Researcher: The target is a DUF6924 domain-containing protein from Rathayibacter, possibly just one domain of it: MTISKIPRTKQVPVLRCDYSNDELWEHTWQEIQNATEEDFQPTVERVEDRSWDGLDTAVALEMVRSLKKSYPHPLVFFADAITMSTPEHTLFVAWAWKDEYEGQSMRCLPSDVLAIENNVIDNMPWEEFYDLVGEDGVSRME

The starting design is an 81-residue minibinder: MEYLEKLEKAKTAKEFLSALKEAFEQLDVVTDKEERRAILRTFERSQLRWAKKYGKKYGVDPKHPKVNLRKVIEEFEKKNQ

Predicted starting complex, target first:
């Protein structure tokens, strides 16, 4: 099976990369969507393609490295096996542009997706979130 | 941290933008990881609150509050010089 390329979505994509549990995936998506008390939602959209099932982070990074310079979003999020198997449901997120942050990636909480995607456009640089990464590879605002 | 309290307590656009500028300046000098985390969280809560109140004025989608606050600060400062 050929692994599909990262699509050119209207909003920042969240790719489903583990198909073992539909209920847990929906729960994780709701955690992403309900991150704020003010009814704001992150500017993200979920994308499903079964060719991504079981995708590891090395493959995810290669997919991101293969993006064109014209890719419209600075980030790509991946909900993978670690997302489904850890109590915090951490997502893998990679910087998508070919600039000073090229090749950088981390894990993040679903509840932090809004803060990350909303701010890296020009409010807070990616490095502010990246510098919060702990020994487990997870950036936590809390 | 008194500058974070200013950001949370801001009641006018002028007070908010002044406090926000101070918060950005602190990010340039603060190295403590927990203090930086507190700035980011306070910034995000305050940004969302003010985007809800002023989002339409800055052309922001009410549900997706992407606004370039650094540019807003620059424009505000130009008008006050």
């Amino acid at each position: 099976m050929t692994i599909s390329k990262i699509p050119r979505t209207k909003q920042v994509p969240v790719l489903r990369c583990d198909y073992s549990n539909d209920e847990l995936w929906e729960h994780t998506w709701q955690e992403i969507q309900n991150a704020t008390e003010e009814d704001f939602q992150p500017t993200v959209e979920r994308v499903e393609d079964r060719s991504w099932d079981g995708l590891d982070t090395a493959v995810a990074l290669e997919m991101v490295r293969s993006l064109k310079k014209s890719y419209p979003h600075p980030l790509v999020f991946f909900a993978d096996a670690i997302t489904m198997s850890t109590p915090e449901h951490t997502l893998f997120v990679a910087w998508a542009w070919k600039d000073e942050y090229e090749g950088q990636s981390m894990r993040c909480l679903p509840s932090d997706v809004l803060a990350i995607e909303n701010n890296v456009i020009d409010n807070m640089p990616w490095e502010e979130f990246y510098d919060l990464v702990g020994e487990d590879g997870v950036s936590r605002m809390e | 941290m008194e500058y974070l309290e200013k950001l949370e307590k801001a009641k006018t656009a002028k007070e908010f933008l002044s406090a926000l500028k101070e918060a950005f300046e602190q990010l340039d000098v603060v190295t403590d990881k927990e203090e930086r985390r507190a700035i980011l969280r306070t910034f995000e809560r305050s940004q969302l609150r003010w985007a809800k109140k002023y989002g339409k004025k800055y052309g922001v989608d009410p549900k997706h509050p992407k606004v370039n606050l650094r540019k807003v600060i620059e424009e505000f400062e130009k008008k006050n010089q």

Where do they meet?

Modeller: The binder's third helix lies across target residues including F40, M124, L132 and M141. The following loop and the start of its fourth helix reach the target's Q41, T43 and the stretch from E117 to N123. All structures and binding effects here are computed, not measured. The baseline is the best design so far, and each variant is made from it.

Researcher: Does K66Y, in that loop, improve binding over the baseline?

Modeller: No, predicted binding declines. The lysine forms a salt bridge with the target's E117 and touches its T43 and I121. Tyrosine cannot supply that charge, which may matter, but the variant's placement is too uncertain to read contacts from.

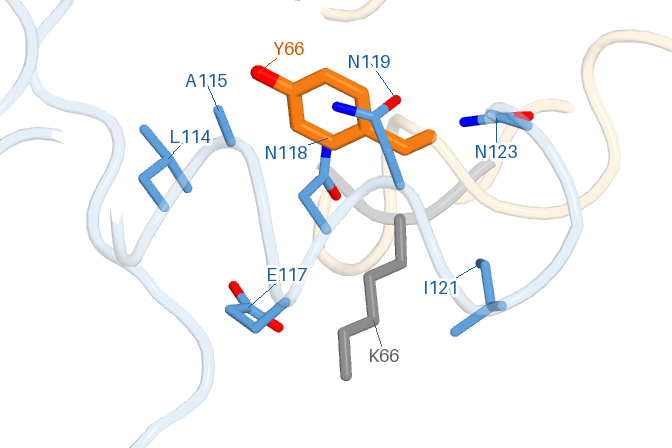
K66Y laid onto the earlier design's pose near target E117, N118 and I121, with the old side chain gray, the new one orange and target residues blue. These views use one predicted model apiece and draw its polar contacts as dashes; the text follows the consensus of the predictions, so the two can differ.

Researcher: After H64F, in the same loop, does the binder bind more or less avidly?

Modeller: Less avidly, the prediction says. The histidine rests against the target's polar Q41 and T43. A purely hydrophobic ring may suit them less, though no reliable arrangement emerges to confirm it.

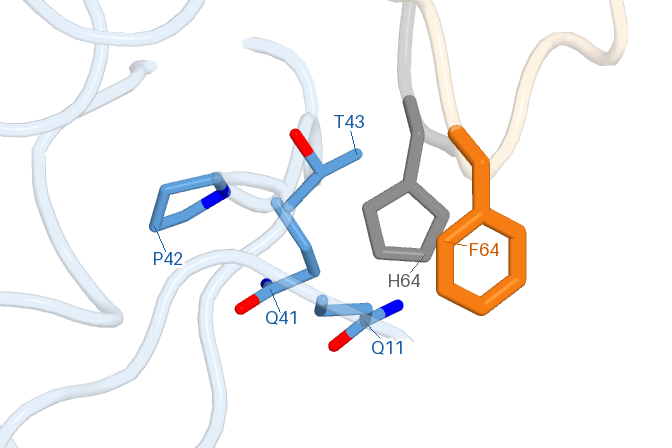
H64F with target Q41, P42 and T43.

Researcher: Compare L40Y, in the third helix, with the baseline: which binds more tightly?

Modeller: The baseline is expected to. The leucine nestles among the target's M124, E128 and L132. Tyrosine could be too bulky there, although the variant cannot be positioned with confidence.

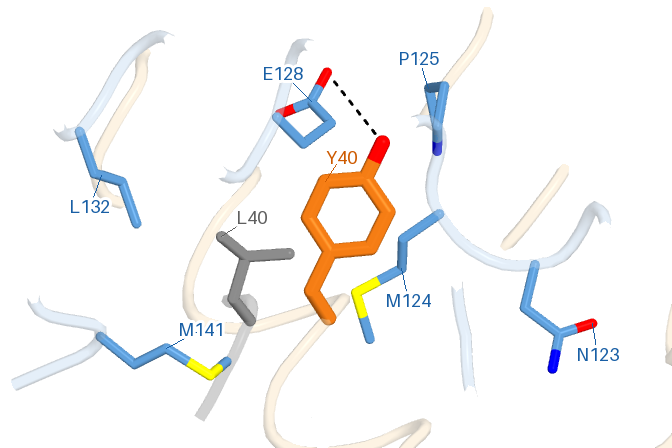
L40Y with target M124, E128, L132 and M141.

Researcher: Is binding improved by P65A, back in the loop?

Modeller: No, modelled binding drops. The proline leans on the target's F40. Alanine offers less surface and makes the loop more flexible; either could hurt, but how this variant sits is unclear.

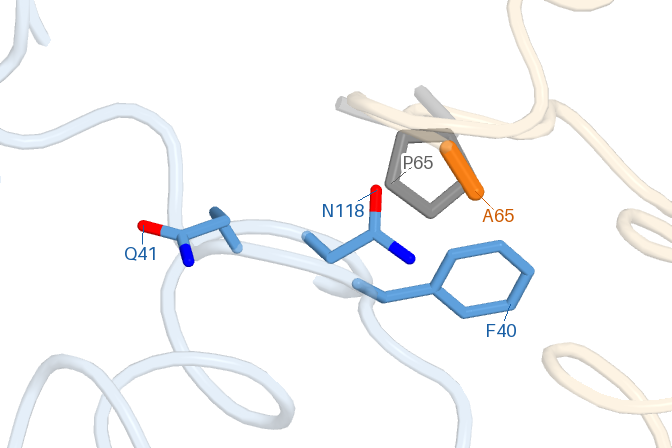
P65A with target F40, Q41 and N118.

Researcher: With R41N in the third helix, is binding more or less avid?

Modeller: Apparently neither; predicted binding looks unchanged. The arginine touches the target's M141. Asparagine keeps that contact and hydrogen-bonds to the M141 backbone, so a long, charged side chain seems unnecessary.

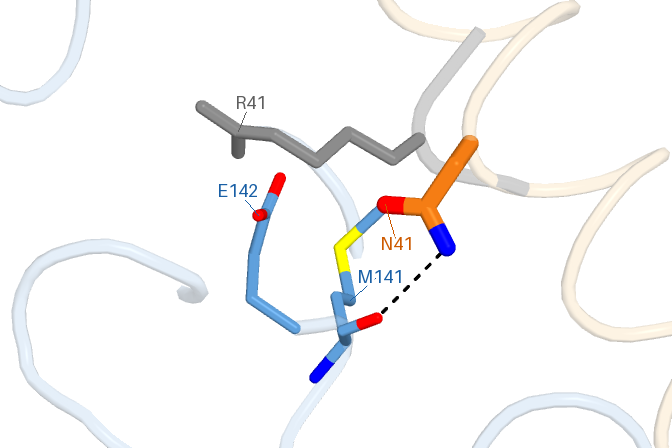
R41N with target M141 and E142.

Researcher: Which binds more tightly, the baseline or L69I, at the start of the fourth helix?

Modeller: The L69I variant, by prediction, so it becomes the baseline. The leucine touches the target's N123 and bonds to it through the backbone, whereas isoleucine has no persistent contact in this model. Elsewhere, binder A51 meets target F40 and binder N68 meets target N123, while binder F24 loses N123. The branched side chain may shift how the binder settles, but the contacts give no clear explanation.

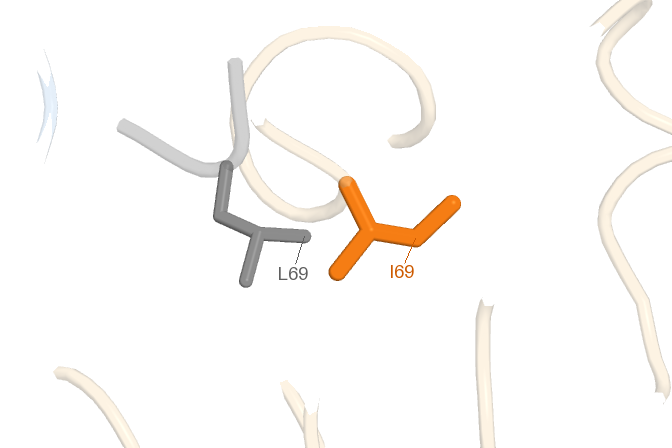
L69I, with the old binder laid onto the new pose and no target residue near enough to draw.

Researcher: Does K66F, in the loop, improve on this baseline?

Modeller: No, computed binding falls. Phenylalanine lies against the target's L114, N118 and N119, but the salt bridge to E117 is gone. Binder Q47 and N68 also lose hydrogen bonds to target N119 and D122. The new surface contact apparently cannot repay those polar losses.

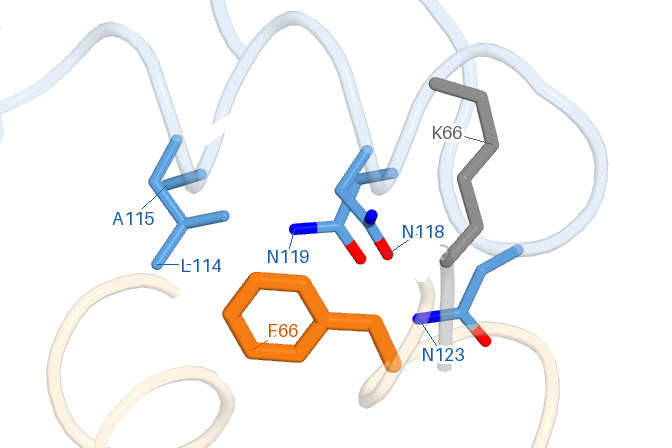
K66F near target L114, N118 and N119, with the old binder laid onto the new pose.

Researcher: After P62K, earlier in the loop, is binding more or less avid?

Modeller: More avid in the prediction, and the replacement is kept. Neither residue contacts the target consistently here, and binder K52 even loses its contact with target F40. Removing proline might let the loop relax, but the contacts do not account for the gain.

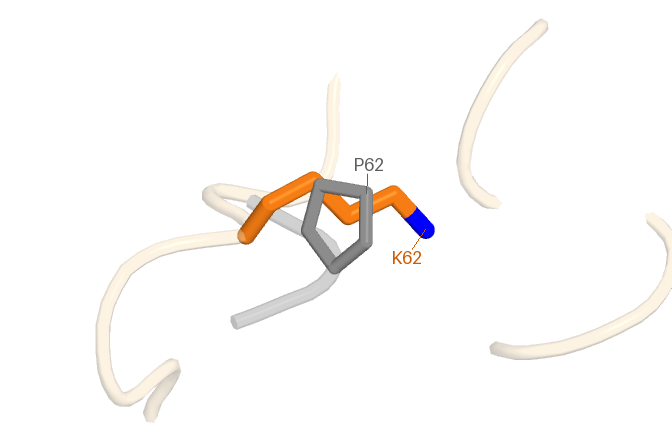
P62K, with no target residue near enough to draw.

Researcher: Now put K66F on the baseline carrying P62K+L69I. Which is tighter?

Modeller: The baseline, by a large predicted margin. The lysine hydrogen-bonds to the target's T43 and pairs with E117. Phenylalanine gives up both to lie against A115, N118 and N119. Its backbone bonds to N118, but that seems a poor substitute for the charge pair.

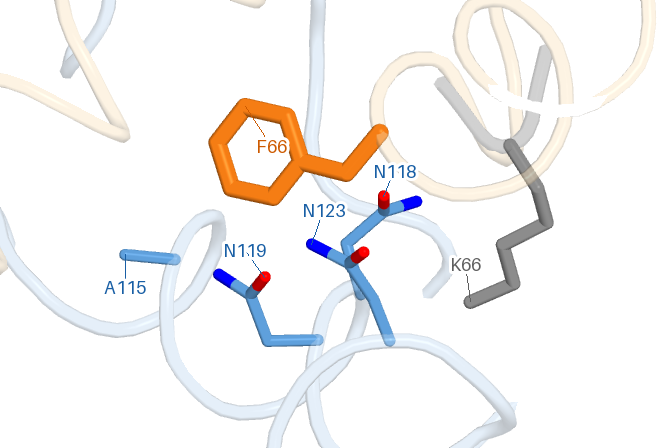
K66F near target A115, N118 and N119, with the old binder laid onto the new pose.

Researcher: Does A13E, in the second helix, improve binding?

Modeller: Yes, predicted binding improves greatly, making this the baseline. Neither alanine nor glutamate has a lasting target contact. Binder F24, L48 and K52 gain contacts with target N123, T36 and F40 respectively, while binder L27 and F43 lose some. Glutamate near the start of a helix can stabilize it, so the effect may be indirect, though that is conjecture.

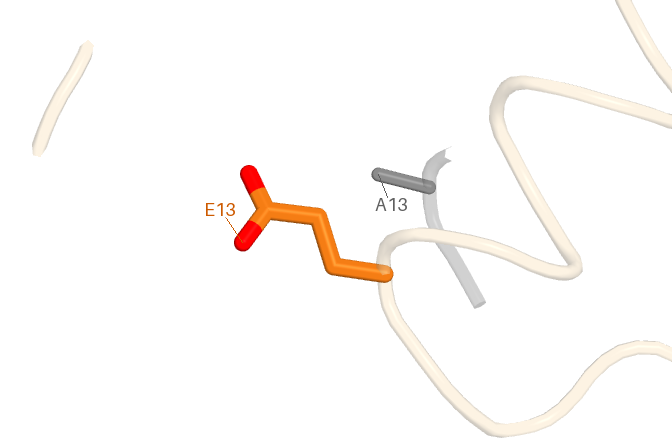
A13E, with no target residue near enough to draw.

Researcher: Is the binder more or less avid with R41F in the third helix?

Modeller: Neither, as modelled. In this baseline the arginine bonds to the backbone of target M141 and forms a salt bridge with E142. Phenylalanine simply lies against both, and binder R45 also loses its bridge to E142. As with asparagine, the charge appears dispensable.

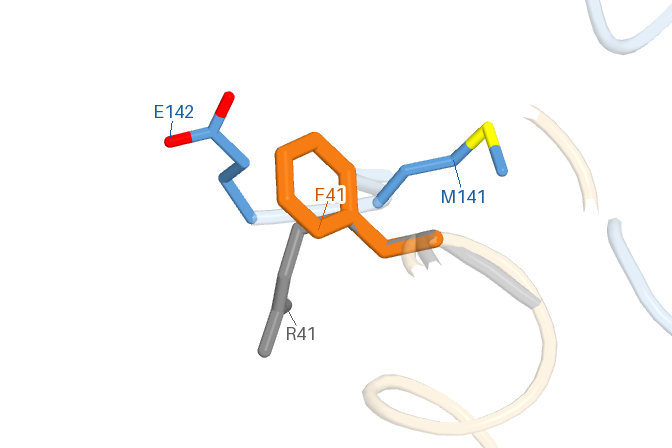
R41F with target M141 and E142.

Researcher: Between the baseline and F24W, in the second helix, which binds more tightly?

Modeller: The prediction favors the baseline. Phenylalanine rests against the target's N123. Tryptophan instead hydrogen-bonds to the N123 backbone, and binder R70 loses its own bond there. The larger ring may be displacing a useful interaction.

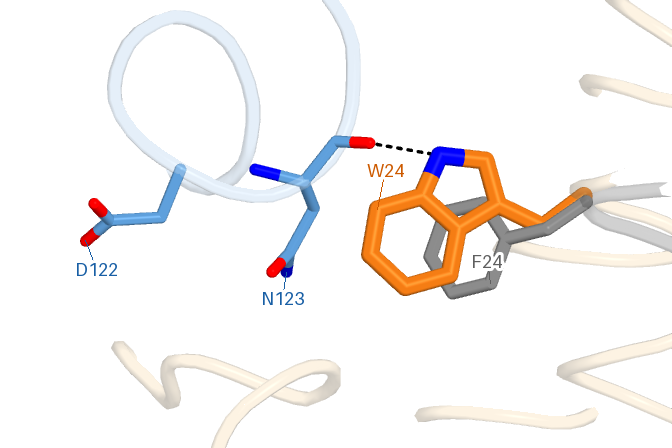
F24W with target D122 and N123.

Researcher: Does L40F, in the third helix, bring an improvement?

Modeller: No, computed binding declines sharply. The ring keeps the target's M124 and L132, loses E128 and reaches F129 and M141. Meanwhile binder K33, R41 and R45 lose polar links to target V133, M141 and E142. Taken with tyrosine, this suggests an aromatic ring is too large for the helix to seat properly.

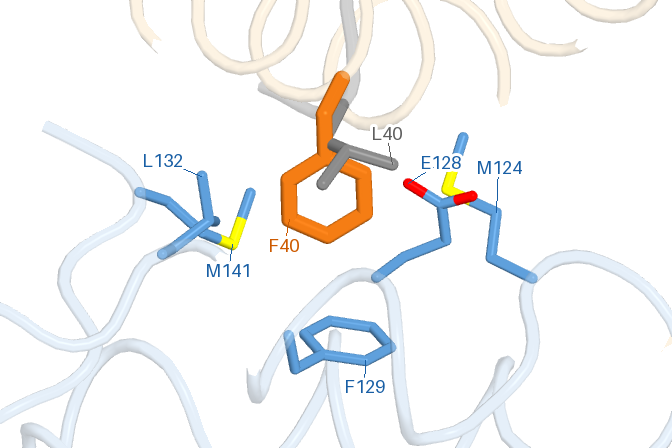
L40F with target M124, F129, L132 and M141.

Researcher: After K52I, late in the third helix, is binding more or less avid?

Modeller: Much less avid, by prediction. The lysine touches the target's F40 and forms a salt bridge with E38. Isoleucine still touches both but cannot pair with the acid. Lysine probably suits this spot because it offers a hydrocarbon stem and a charged tip.

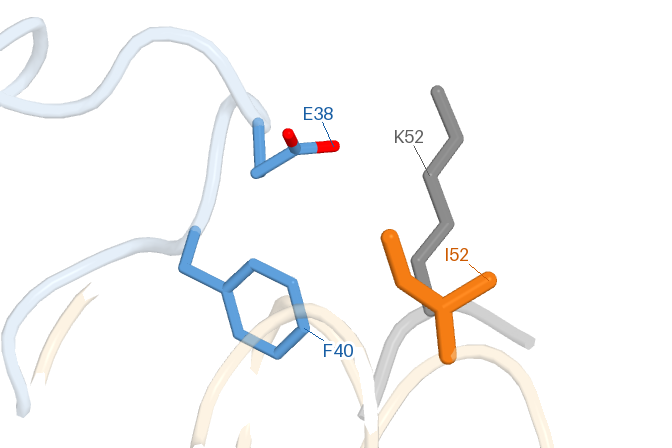
K52I with target E38 and F40.

Researcher: Compare R36M, early in the third helix, with the baseline. Which is tighter?

Modeller: The baseline is predicted to be. Arginine forms a salt bridge with the target's E128, while methionine lies against L132 instead. Hydrophobic contact again seems not to make up for a lost charge pair.

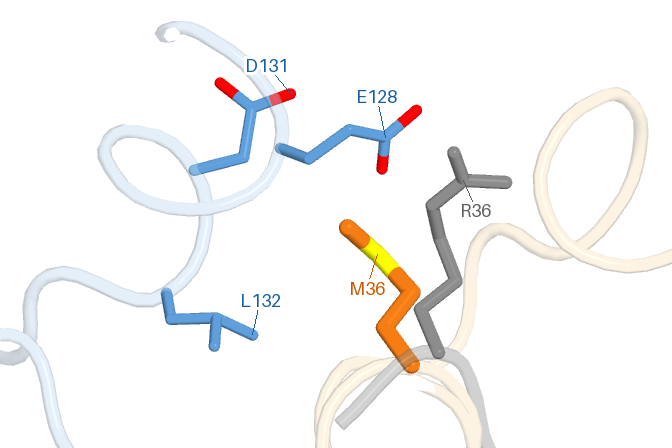
R36M with target E128, D131 and L132.

Researcher: Is binding better with R70H, in the fourth helix?

Modeller: No, it is computed to be on a par. Histidine preserves the arginine's hydrogen bond to the backbone of target N123 and also rests against that residue. The bond may count for more than a full positive charge.

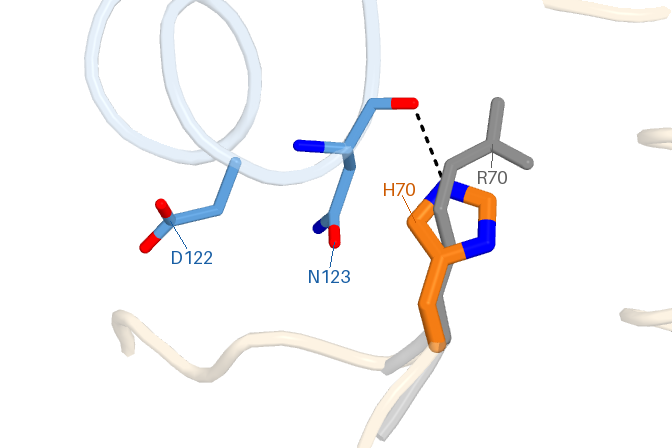
R70H with target D122 and N123.

Researcher: Does K66R make the loop's binding more or less avid?

Modeller: Apparently neither; the predictions match. Arginine retains the salt bridge to target E117 and the backbone bond to N118, and adds contacts with T43 and I121. Since the aromatic replacements fare worse, positive charge looks like the important feature.

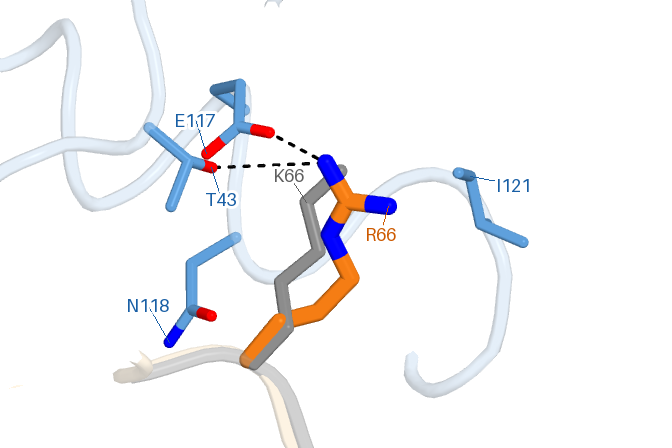
K66R with target T43, E117, N118 and I121.

Researcher: Which binds more tightly, the baseline or K62V, in the loop?

Modeller: Neither; they look equivalent in the models. By now the lysine touches target D39 and makes a backbone-to-backbone hydrogen bond with target Q41. Valine keeps both and also touches F40, while binder K52 switches its salt bridge from target E38 to D39. The earlier gain at this position may therefore owe more to removing proline, which lacks a backbone NH, than to adding charge.

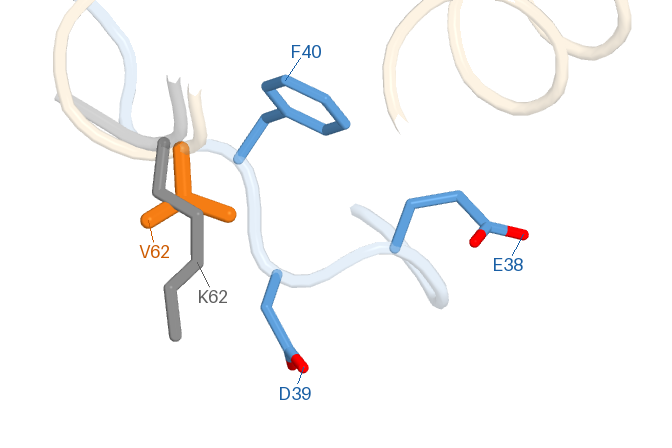
K62V with target E38, D39 and F40.

Researcher: Does R70E, in the fourth helix, improve binding?

Modeller: No, predicted binding is far weaker. Glutamate loses the bond to the backbone of target N123 and finds no stable contact, and binder K62 loses its bond to target Q41. Unlike arginine or histidine, glutamate's side chain cannot donate a hydrogen bond, and the nearby target D122 may repel it.

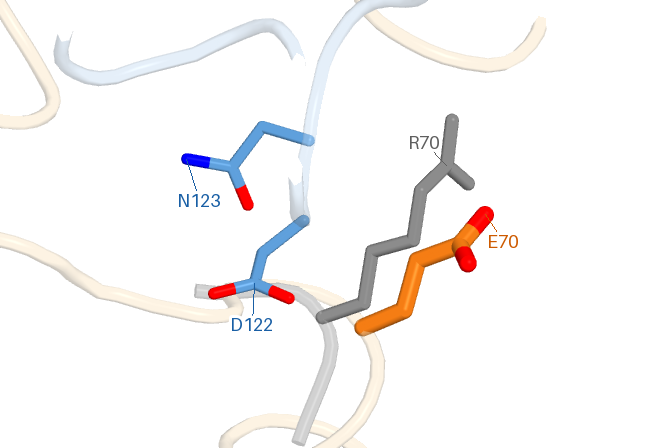
R70E with target D122 and N123.

Researcher: Which design comes out best overall?

Modeller: A13E+P62K+L69I, which has a confidently modelled interface and is predicted to bind far better than the start: MEYLEKLEKAKTEKEFLSALKEAFEQLDVVTDKEERRAILRTFERSQLRWAKKYGKKYGVDKKHPKVNIRKVIEEFEKKNQ

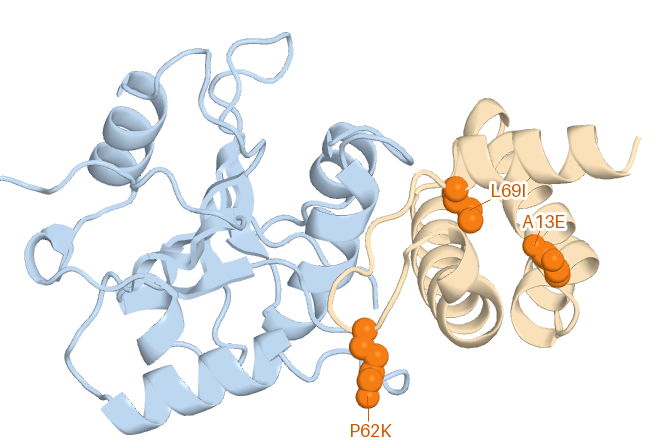
The final complex, with the target pale blue, the binder pale orange and the side chains that differ from the start as orange spheres.

Researcher: So what does this target want from a binder?

Modeller: The predictions favor positive side chains facing its acids: binder R36 at target E128, K52 at E38 or D39, and lysine or arginine at binder position 66 for E117. Hydrophobic replacements at these positions fare worse even when they make new contacts.

They also favor leucine over an aromatic ring at binder position 40, against target M124 and L132, and phenylalanine over tryptophan at position 24. A hydrogen-bond donor at binder position 70 suits the backbone of target N123, and an acid there is best avoided. In the loop, binder H64 and P65 are worth keeping, while position 62 accepts lysine or valine, and position 41 in the third helix tolerates varied chemistry. Finally, the predictions favor binder E13 and I69, although direct contacts explain neither gain, so positions that may shape the binder itself deserve attention too.